User: An arginine on a helix marks this site on the target, a PIN domain-containing protein from Pseudomonadota.

The target sequence is: MSAILLDTSYLISLADPARAHHQAAVSYLREALKRGVPLYLSAIAASEFQVKQAVTDLPLRNFEVLPFNIDHAMTAGLLMRDLQRDSGDDRSAVKDDIKLIAQAICESLTHILTEDAQTLVKYLRRLNDAGSSVVKPILLADGFDSAWFENGQRGLLGD

The starting minibinder, 77 residues long, is: MKKFKFKSKDGEEVEFEVPEDSTLEYIYEITVVDKNGKVKKYEGEASSYAALQLALEDDVVEVEIKAFDKDGKEVKN

This is the structural model for those sequences.
């Protein structure tokens, strides 16, 4: 595990103690900082978060701010062109998920930390199966798992 | 920047600077375990920024965050 990109749903869970997975969000933040794993805040995720809550409520000094640049845009466009979107998925949501995945690919970030983004996970897995990405999702909905920081993969019982 | 304080049961106070536009949404109860296994429990009305700063203190090994609304009801599931 070399670095983690943070999506909007993670940030919301981190900043709101009423969210069901708030404690897991805090635990991942603390473990990443303890292990020296860089946490990347996408400008896209920050703009989405700002709609409901001030970005300055986040512990910004602990994040690497990641602007959305032309290389990210070109990669996102190529991924979206080759991706077959399911008819039931919202086009705007899929586009935002692909932009985050493109940022992770371009910056060689190994993981995306999300609450329970079924669309993000679905399309990330398809891109992995096609050989376009090696980025892995970490889901807050699965609870905190320190194994991610040991070998970059989710732990199993009886490891 | 404005300042907020949490108070421990032992009488210790910890102070944090937060952005001026932070909102005070919750009364926090934050329990930490330090590297020696000592348990400390802090209370205070704060923004999420201040609560996270306390949770990120260098000597904290474990942390539990509870938040209560203005009616005194816990907001976590």
């Amino acid at each position: 595990m070399s670095a983690i990109l943070l999506d909007t749903s993670y940030l919301i869970s981190l900043a709101d103690p009423a969210r069901a997975h708030h404690q897991a969000a805090v635990s991942y933040l603390r473990e990443a900082l303890k292990r020296g794993v860089p946490l990347y805040l996408s400008a896209i995720a920050a703009s989405e978060f700002q709609v409901k809550q001030a970005v300055t409520d986040l512990p910004l000094r602990n994040f690497e701010v990641l602007p959305f640049n032309i290389d990210h845009a070109m990669t996102a466009g190529l991924l979206m062109r080759d991706l077959q979107r399911d008819s039931g998925d919202d086009r705007s949501a899929v586009k935002d998920d692909i932009k985050l995945i493109a940022q992770a690919i371009c910056e060689s970030l190994t993981h995306i930390l999300t609450e329970d983004a079924q669309t993000l996970v679905k399309y990330l897995r398809r891109l992995n199966d096609a050989g376009s990405s090696v980025v892995k999702p970490i889901l807050l909905a699965d609870g905190f798992d320190s194994a991610w920081f040991e070998n970059g993969q989710r732990g199993l019982l009886g490891d | 920047m404005k300042k907020f304080k949490f108070k421990s049961k032992d009488g210790e106070e910890v102070e944090f600077e937060v952005p001026e536009d932070s909102t005070l949404e919750y009364i926090y109860e934050i329990t930490v375990v330090d590297k020696n296994g000592k348990v400390k429990k802090y209370e205070g009305e704060a923004s999420s920024y201040a609560a996270l700063q306390l949770a990120l203190e260098d000597d904290v090994v474990e942390v539990e965050i509870k938040a209560f609304d203005k009616d005194g009801k816990e907001v976590k599931n």

How do they meet?

Expert: The structures and binding effects are all predictions, and they may be mistaken. That arginine, target Arg30, hydrogen bonds to the binder's backbone at Ala55, Val60 and Val61, while target Gln23 bonds to the backbone of a binder strand at Val63 and Ile65. The binder's helix sets Leu52 and Leu56 against a largely nonpolar surface, and its Tyr26, Tyr28, Ala67 and Val75 gather around target Pro17.

User: With that as the parent sequence, what does changing the binder's tyrosine 28 to glutamate do?

Expert: It is predicted to be strongly deleterious. This strand tyrosine rests on target Pro17, and the mutant has no reliable binding position. Aromatic rings stack well on proline, which a charged carboxylate probably cannot imitate. The parent sequence stays.

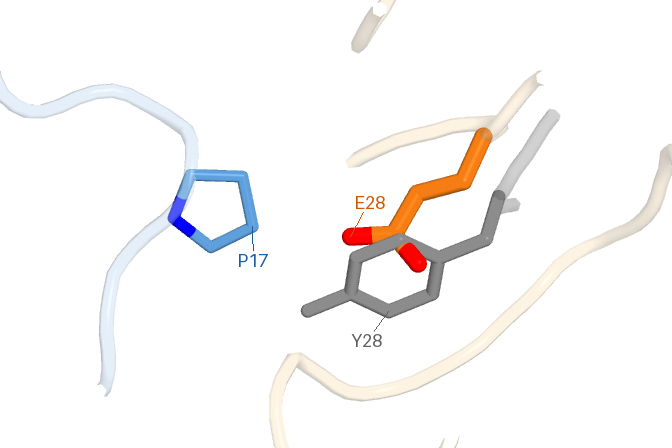
Tyrosine 28 to glutamate beside target Pro17, with the old side chain gray, the new one orange and the target blue. Throughout, dashed lines are the polar contacts of just the one model drawn; only those that persist from model to model count as bonds in the text.

User: What about tyrosine 49 to alanine, glutamine 53 to methionine and valine 60 to isoleucine?

Expert: The predicted effect is positive, and this mutant becomes the parent sequence. On the binder's helix, Ala49 still touches target Asp57 but leaves Leu58, and Met53 gives up the hydrogen bond to target Arg61 without finding a steady partner. In the loop, Ile60 keeps the backbone bond to target Arg30. Binder Leu24 gains contact with target Asp16, but the contacts do not clearly explain the gain or single out an edit.

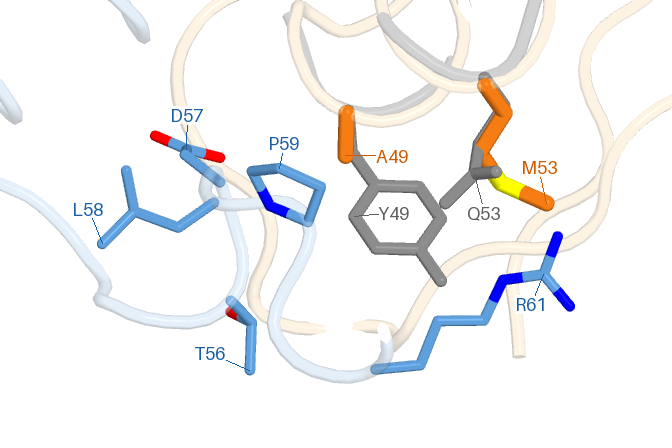
Tyrosine 49 to alanine and glutamine 53 to methionine, with target Asp57, Leu58 and Arg61.

User: And returning isoleucine 60 to valine?

Expert: That is predicted to be neutral. Either residue bonds to target Arg30 through its backbone, so the earlier gain probably comes from position 49, 53 or both. Ile60 remains.

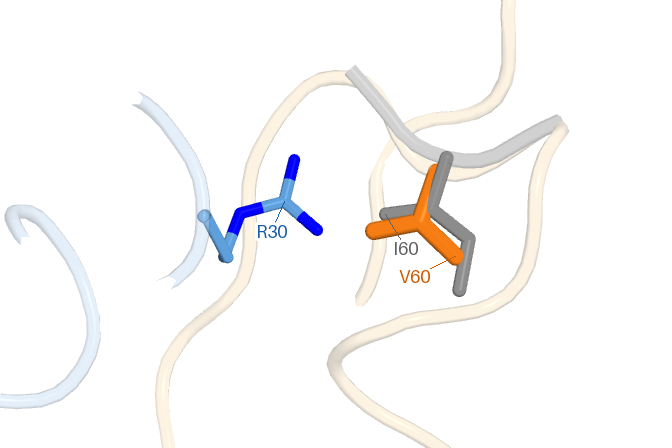
Isoleucine 60 to valine beside target Arg30.

User: How does valine 75 to tyrosine fare?

Expert: Predicted binding is about the same, and Val75 is kept. This loop valine lies against target Pro17 and Ala18, whereas tyrosine retains only Ala18, and binder Leu24 leaves target Asp16. The larger ring brings no evident advantage.

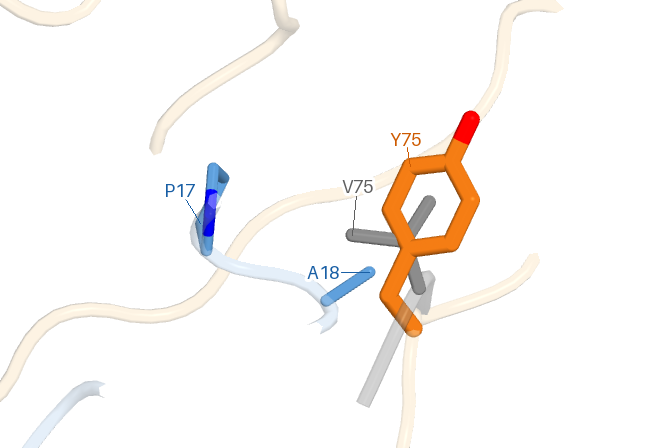
Valine 75 to tyrosine, with target Pro17 and Ala18.

User: What of alanine 49 to methionine, leucine 52 to arginine and asparagine 77 to threonine?

Expert: They give a large predicted loss and are dropped. In the parent sequence, Ala49 meets target Asp57, Leu52 sits against target Leu14 and Pro59, and the terminal Asn77 grazes target Ala18. The mutant cannot be placed with confidence. Putting arginine's charge into a nonpolar patch is a plausible cause, though that edit is not isolated.

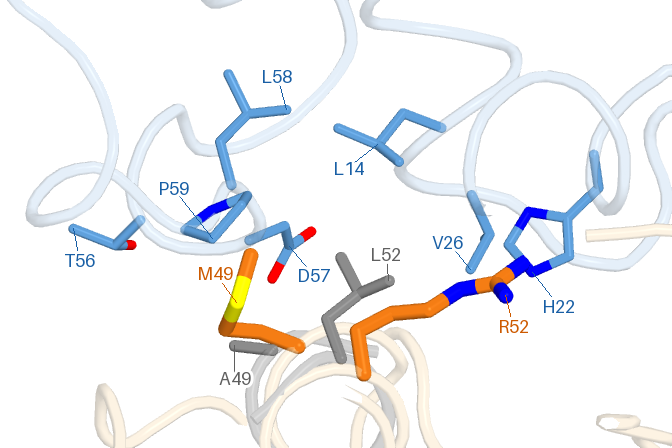
Leucine 52 to arginine and alanine 49 to methionine, overlaid on the earlier pose near target Leu14, Asp57 and Pro59.

User: What does alanine 49 to leucine do?

Expert: It is predicted to strengthen binding, and Leu49 enters the parent sequence. Alanine contacts target Asp57, while leucine also reaches target Pro59. Leucine suits a helix, and its longer side chain likely covers nonpolar surface that alanine leaves open.

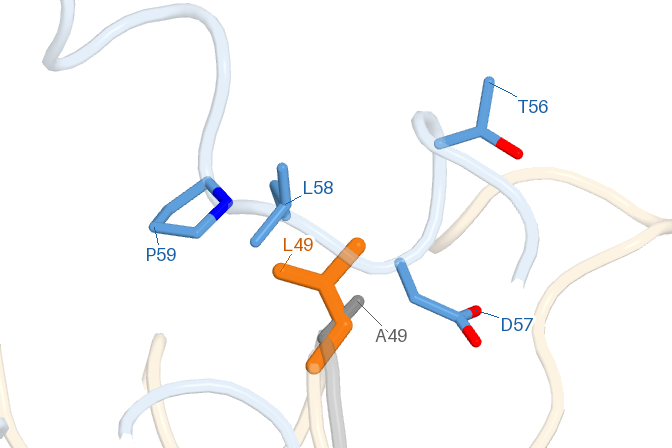
Alanine 49 to leucine, with target Thr56, Asp57, Leu58 and Pro59.

User: How about valine 61 to tyrosine, glutamate 64 to asparagine and isoleucine 65 to asparagine?

Expert: The predicted effect is strongly negative, so none is kept. On this binder strand, Val61 and Ile65 make backbone bonds to target Arg30 and Gln23 respectively, Ile65 leans on target Val26, and Glu64 is peripheral. No dependable complex emerges for the mutant. Valine and isoleucine favor strands, so replacing them may unsettle the backbone as well as remove packing, but the blame cannot be divided.

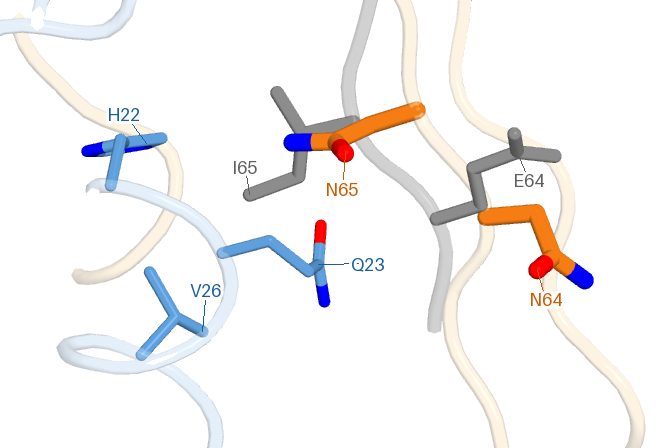
Isoleucine 65 to asparagine and glutamate 64 to asparagine, overlaid on the earlier pose near target His22, Gln23 and Val26.

User: And leucine 24 to glutamate, leucine 49 to serine and asparagine 77 to alanine?

Expert: This mutant is predicted to be deleterious and is set aside. Loop residue 24 loses its packing on target Asp16 and only brushes Asp57, whose charge may repel glutamate. Ser49 gains a backbone bond to target Asp57 but loses Pro59. Ala77 stays against target Ala20 and adds a backbone bond to Ala18. The new bonds apparently do not make up for the other changes.

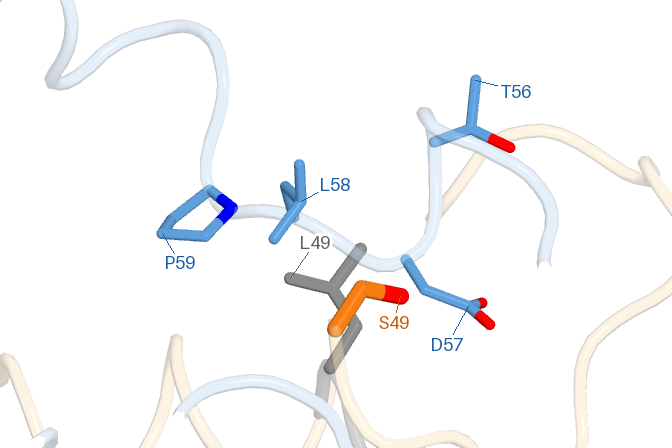
Leucine 49 to serine, with target Thr56, Asp57, Leu58 and Pro59.

User: What happens with alanine 55 to tryptophan?

Expert: Binding is predicted to weaken sharply, and Ala55 stays. The backbone of this helix residue bonds to target Arg30, while the mutant finds no convincing fit. Where the chains approach so closely, there is probably no room for an indole ring.

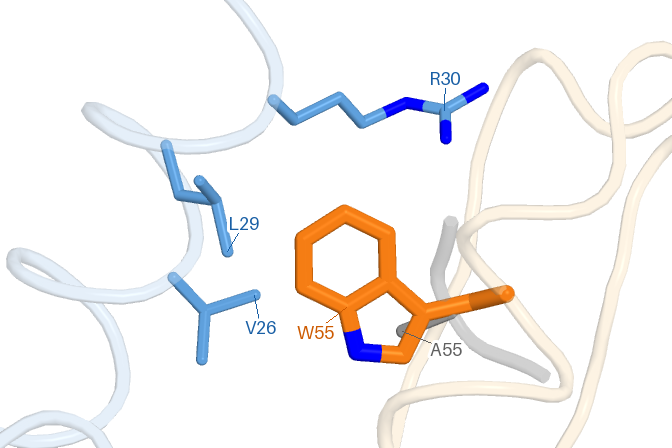
Alanine 55 to tryptophan, with target Val26, Leu29 and Arg30.

User: What about leucine 24 to glutamate, alanine 55 to leucine and isoleucine 65 to leucine?

Expert: The result is a large predicted loss, leaving the parent sequence unchanged. Glu24 loses target Asp16, and Leu65 loses both the packing on target Val26 and the bond to Gln23. Leu55 keeps its bond to target Arg30, but binder Ser22, Val61 and Val63 lose their hydrogen bonds to the target. This suggests a displaced strand, without showing which edit moves it.

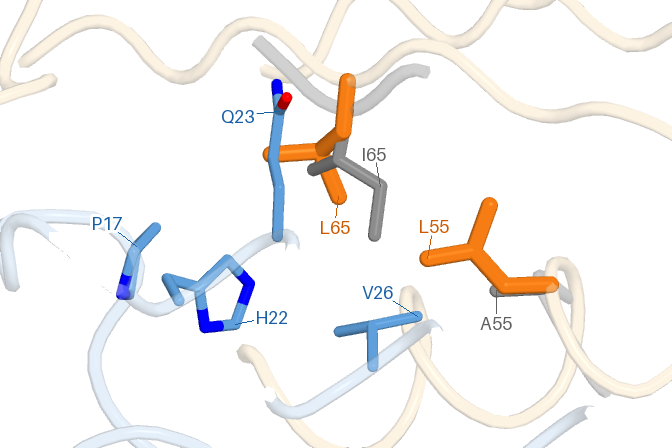
Isoleucine 65 to leucine and alanine 55 to leucine, with target Pro17, His22, Gln23 and Val26.

User: How does alanine 67 to leucine fare?

Expert: It is predicted to be highly deleterious and is not kept. This strand alanine sits against target Pro17, and with leucine the binder's placement becomes uncertain. A bigger side chain may crowd a proline already flanked by the binder's tyrosines.

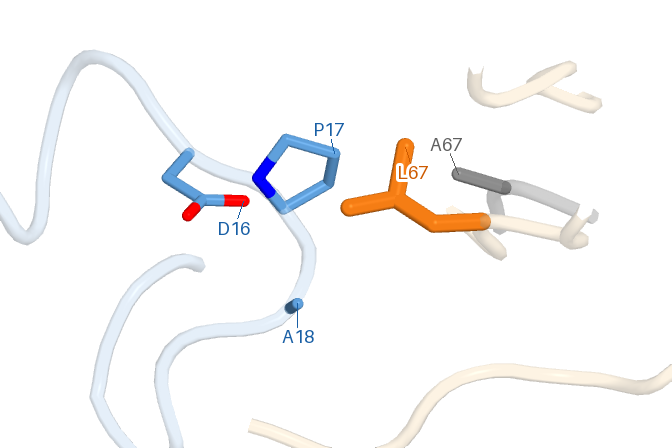
Alanine 67 to leucine, overlaid on the earlier pose near target Asp16, Pro17 and Ala18.

User: And aspartate 21 to asparagine?

Expert: This edit is predicted to be beneficial and joins the parent sequence. Both versions of the loop residue hydrogen bond to target Thr56. Elsewhere, binder Asn77 gains a backbone bond to target Ala18, and binder Ser22 loses its bond to target Asp57. Removing a negative charge near that acidic target residue may ease repulsion while preserving the bond to Thr56.

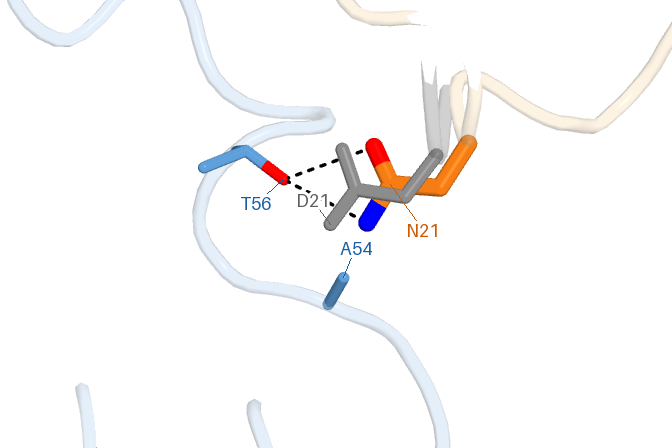
Aspartate 21 to asparagine, with target Ala54 and Thr56.

User: What does valine 63 to tryptophan do?

Expert: It is predicted to weaken binding greatly, so Val63 remains. Valine rests on target Arg30 and makes a backbone bond to Gln23. Tryptophan spreads over target Gln23, Val26, Ser27 and Arg30, yet the backbone bonds from binder positions 61, 63 and 65 disappear. Its bulk seems to pry the strand away, at a cost the wider contact cannot repay.

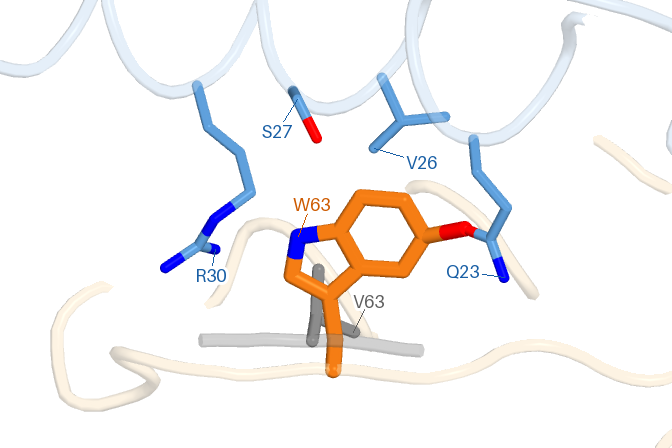
Valine 63 to tryptophan, with target Gln23, Val26, Ser27 and Arg30.

User: How about lysine 76 to leucine?

Expert: The predicted effect is negative, and Lys76 is retained. Either loop residue only skims the target around Pro17 and Ala18. Binder Ser22 even regains its bond to target Asp57, and binder Leu24 meets target Gln53, so the contacts do not explain the loss.

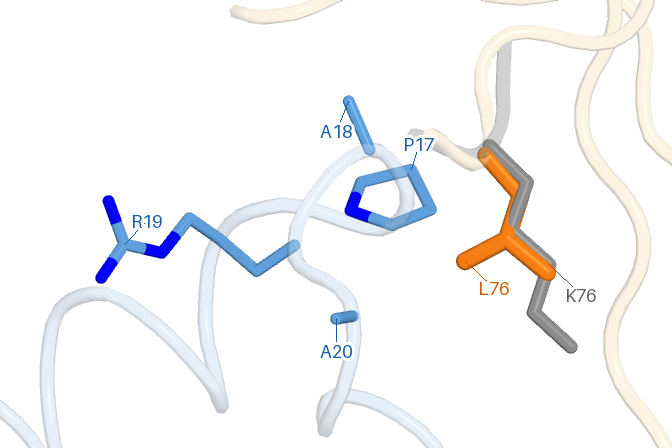
Lysine 76 to leucine, with target Pro17, Ala18, Arg19 and Ala20.

User: What of tyrosine 26 to phenylalanine, tyrosine 28 to phenylalanine and valine 75 to tyrosine?

Expert: Together they bring a large predicted loss and are discarded. The strand tyrosines contact target Pro17 and Val75 contacts target Ala18, but the mutant has no trustworthy bound arrangement. Since Tyr75 alone is predicted to be neutral in an earlier parent sequence, one or both lost hydroxyls may matter, although the edits could also interact.

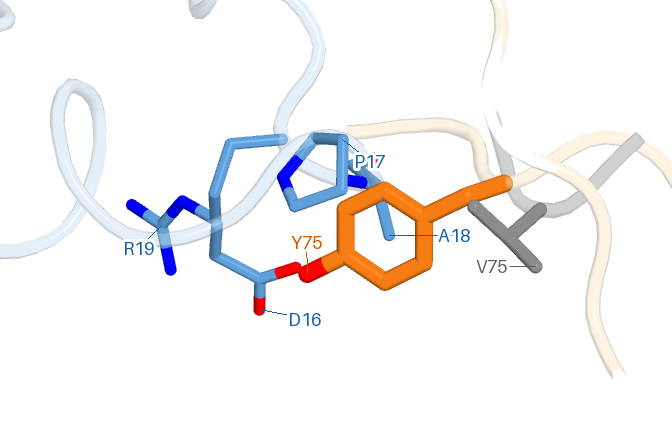
Valine 75 to tyrosine, overlaid on the earlier pose near target Asp16, Pro17, Ala18 and Arg19.

User: And proline 19 to glutamine, valine 61 to glutamate and glutamate 62 to tyrosine?

Expert: They are predicted to be strongly deleterious, and the parent sequence stands. Their own contacts hardly change: position 19 grazes target Thr56, 61 keeps its backbone bond to target Arg30, and 62 brushes that arginine. Among other shifts, binder Thr23 loses its bonds to target Asp57, and binder Leu24 leaves target Asp16. Losing proline's rigidity might reshape that loop, but the cause is unresolved.

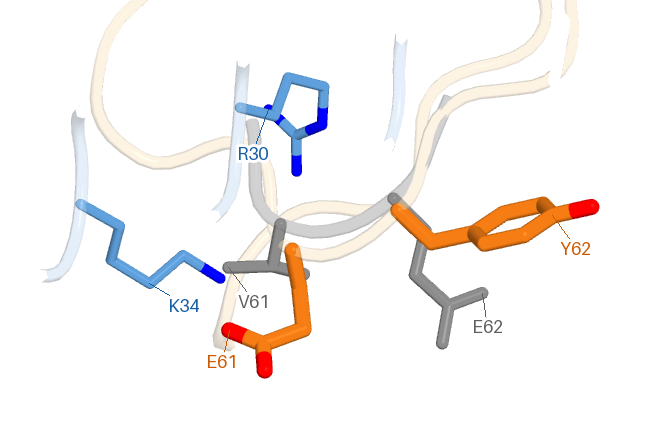
Valine 61 to glutamate and glutamate 62 to tyrosine, with target Arg30 and Lys34.

User: What happens with serine 22 to alanine?

Expert: Predicted binding falls steeply, so Ser22 stays. The serine makes only glancing contact with target Asp57, yet the mutant lacks a well-defined position on the target. The contacts do not account for this; perhaps the hydroxyl supports the binder's own loop.

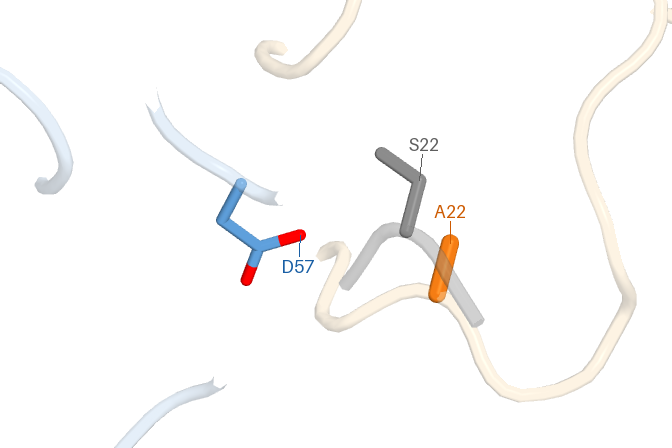
Serine 22 to alanine, overlaid on the earlier pose beside target Asp57.

User: What about alanine 55 to leucine by itself?

Expert: The predicted effect is strongly negative, and the edit is dropped. Position 55 keeps its backbone bond to target Arg30, but binder Val61 and Ile65 lose theirs to target Arg30 and Gln23. New contacts from binder Pro19 and Tyr26 do not compensate. As with tryptophan here, excess bulk is the likely problem, and it could also explain the earlier combination containing Leu55.

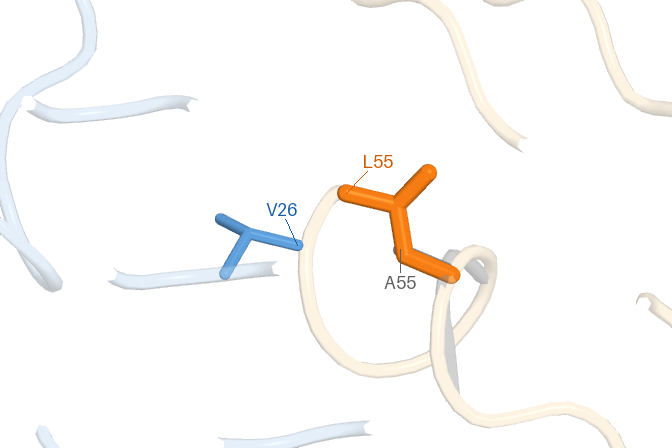
Alanine 55 to leucine beside target Val26.

User: Which design is best overall?

Expert: The best predicted design is: MKKFKFKSKDGEEVEFEVPENSTLEYIYEITVVDKNGKVKKYEGEASSLAALMLALEDDIVEVEIKAFDKDGKEVKN

It carries aspartate 21 to asparagine, tyrosine 49 to leucine, glutamine 53 to methionine and valine 60 to isoleucine. The predicted gain over the start is large, and the interface is modelled with confidence.

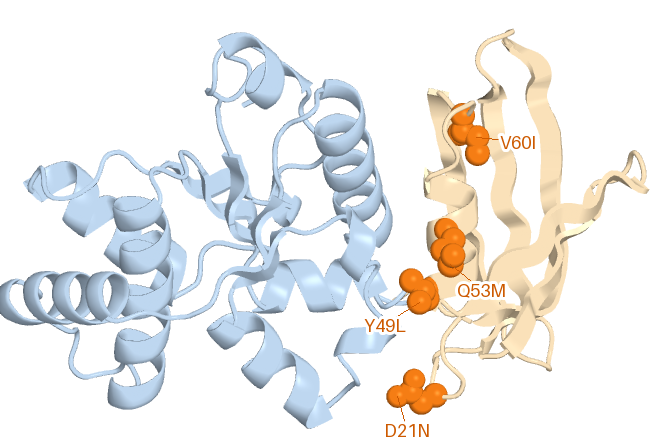
The whole final complex, with the target pale blue, the binder pale orange and side chains that differ from the start as orange spheres.

User: What does this target want from a binder?

Expert: The predictions favor a close backbone fit, with binder positions 55, 60 and 61 bonding to target Arg30, and 63 and 65 to target Gln23. That fit goes with a small alanine at 55 and compact, branched residues along the strand. Valine or isoleucine serves at 60.

On the binder's helix, they favor leucine at 49 to reach target Pro59, alongside the retained Leu52 and Leu56 on the target's leucine-rich surface. Target Pro17 is best served by binder Tyr26, Tyr28 and a small Ala67. Near target Thr56 and Asp57, the preferred binder loop is polar, with uncharged Asn21 and Ser22.

They argue against added bulk at binder positions 55, 63 and 67, against glutamate at 28 and, less certainly, against charge at 24 or 52. Even lightly contacting residues such as binder Ser22 and Lys76 are predicted to be costly to replace.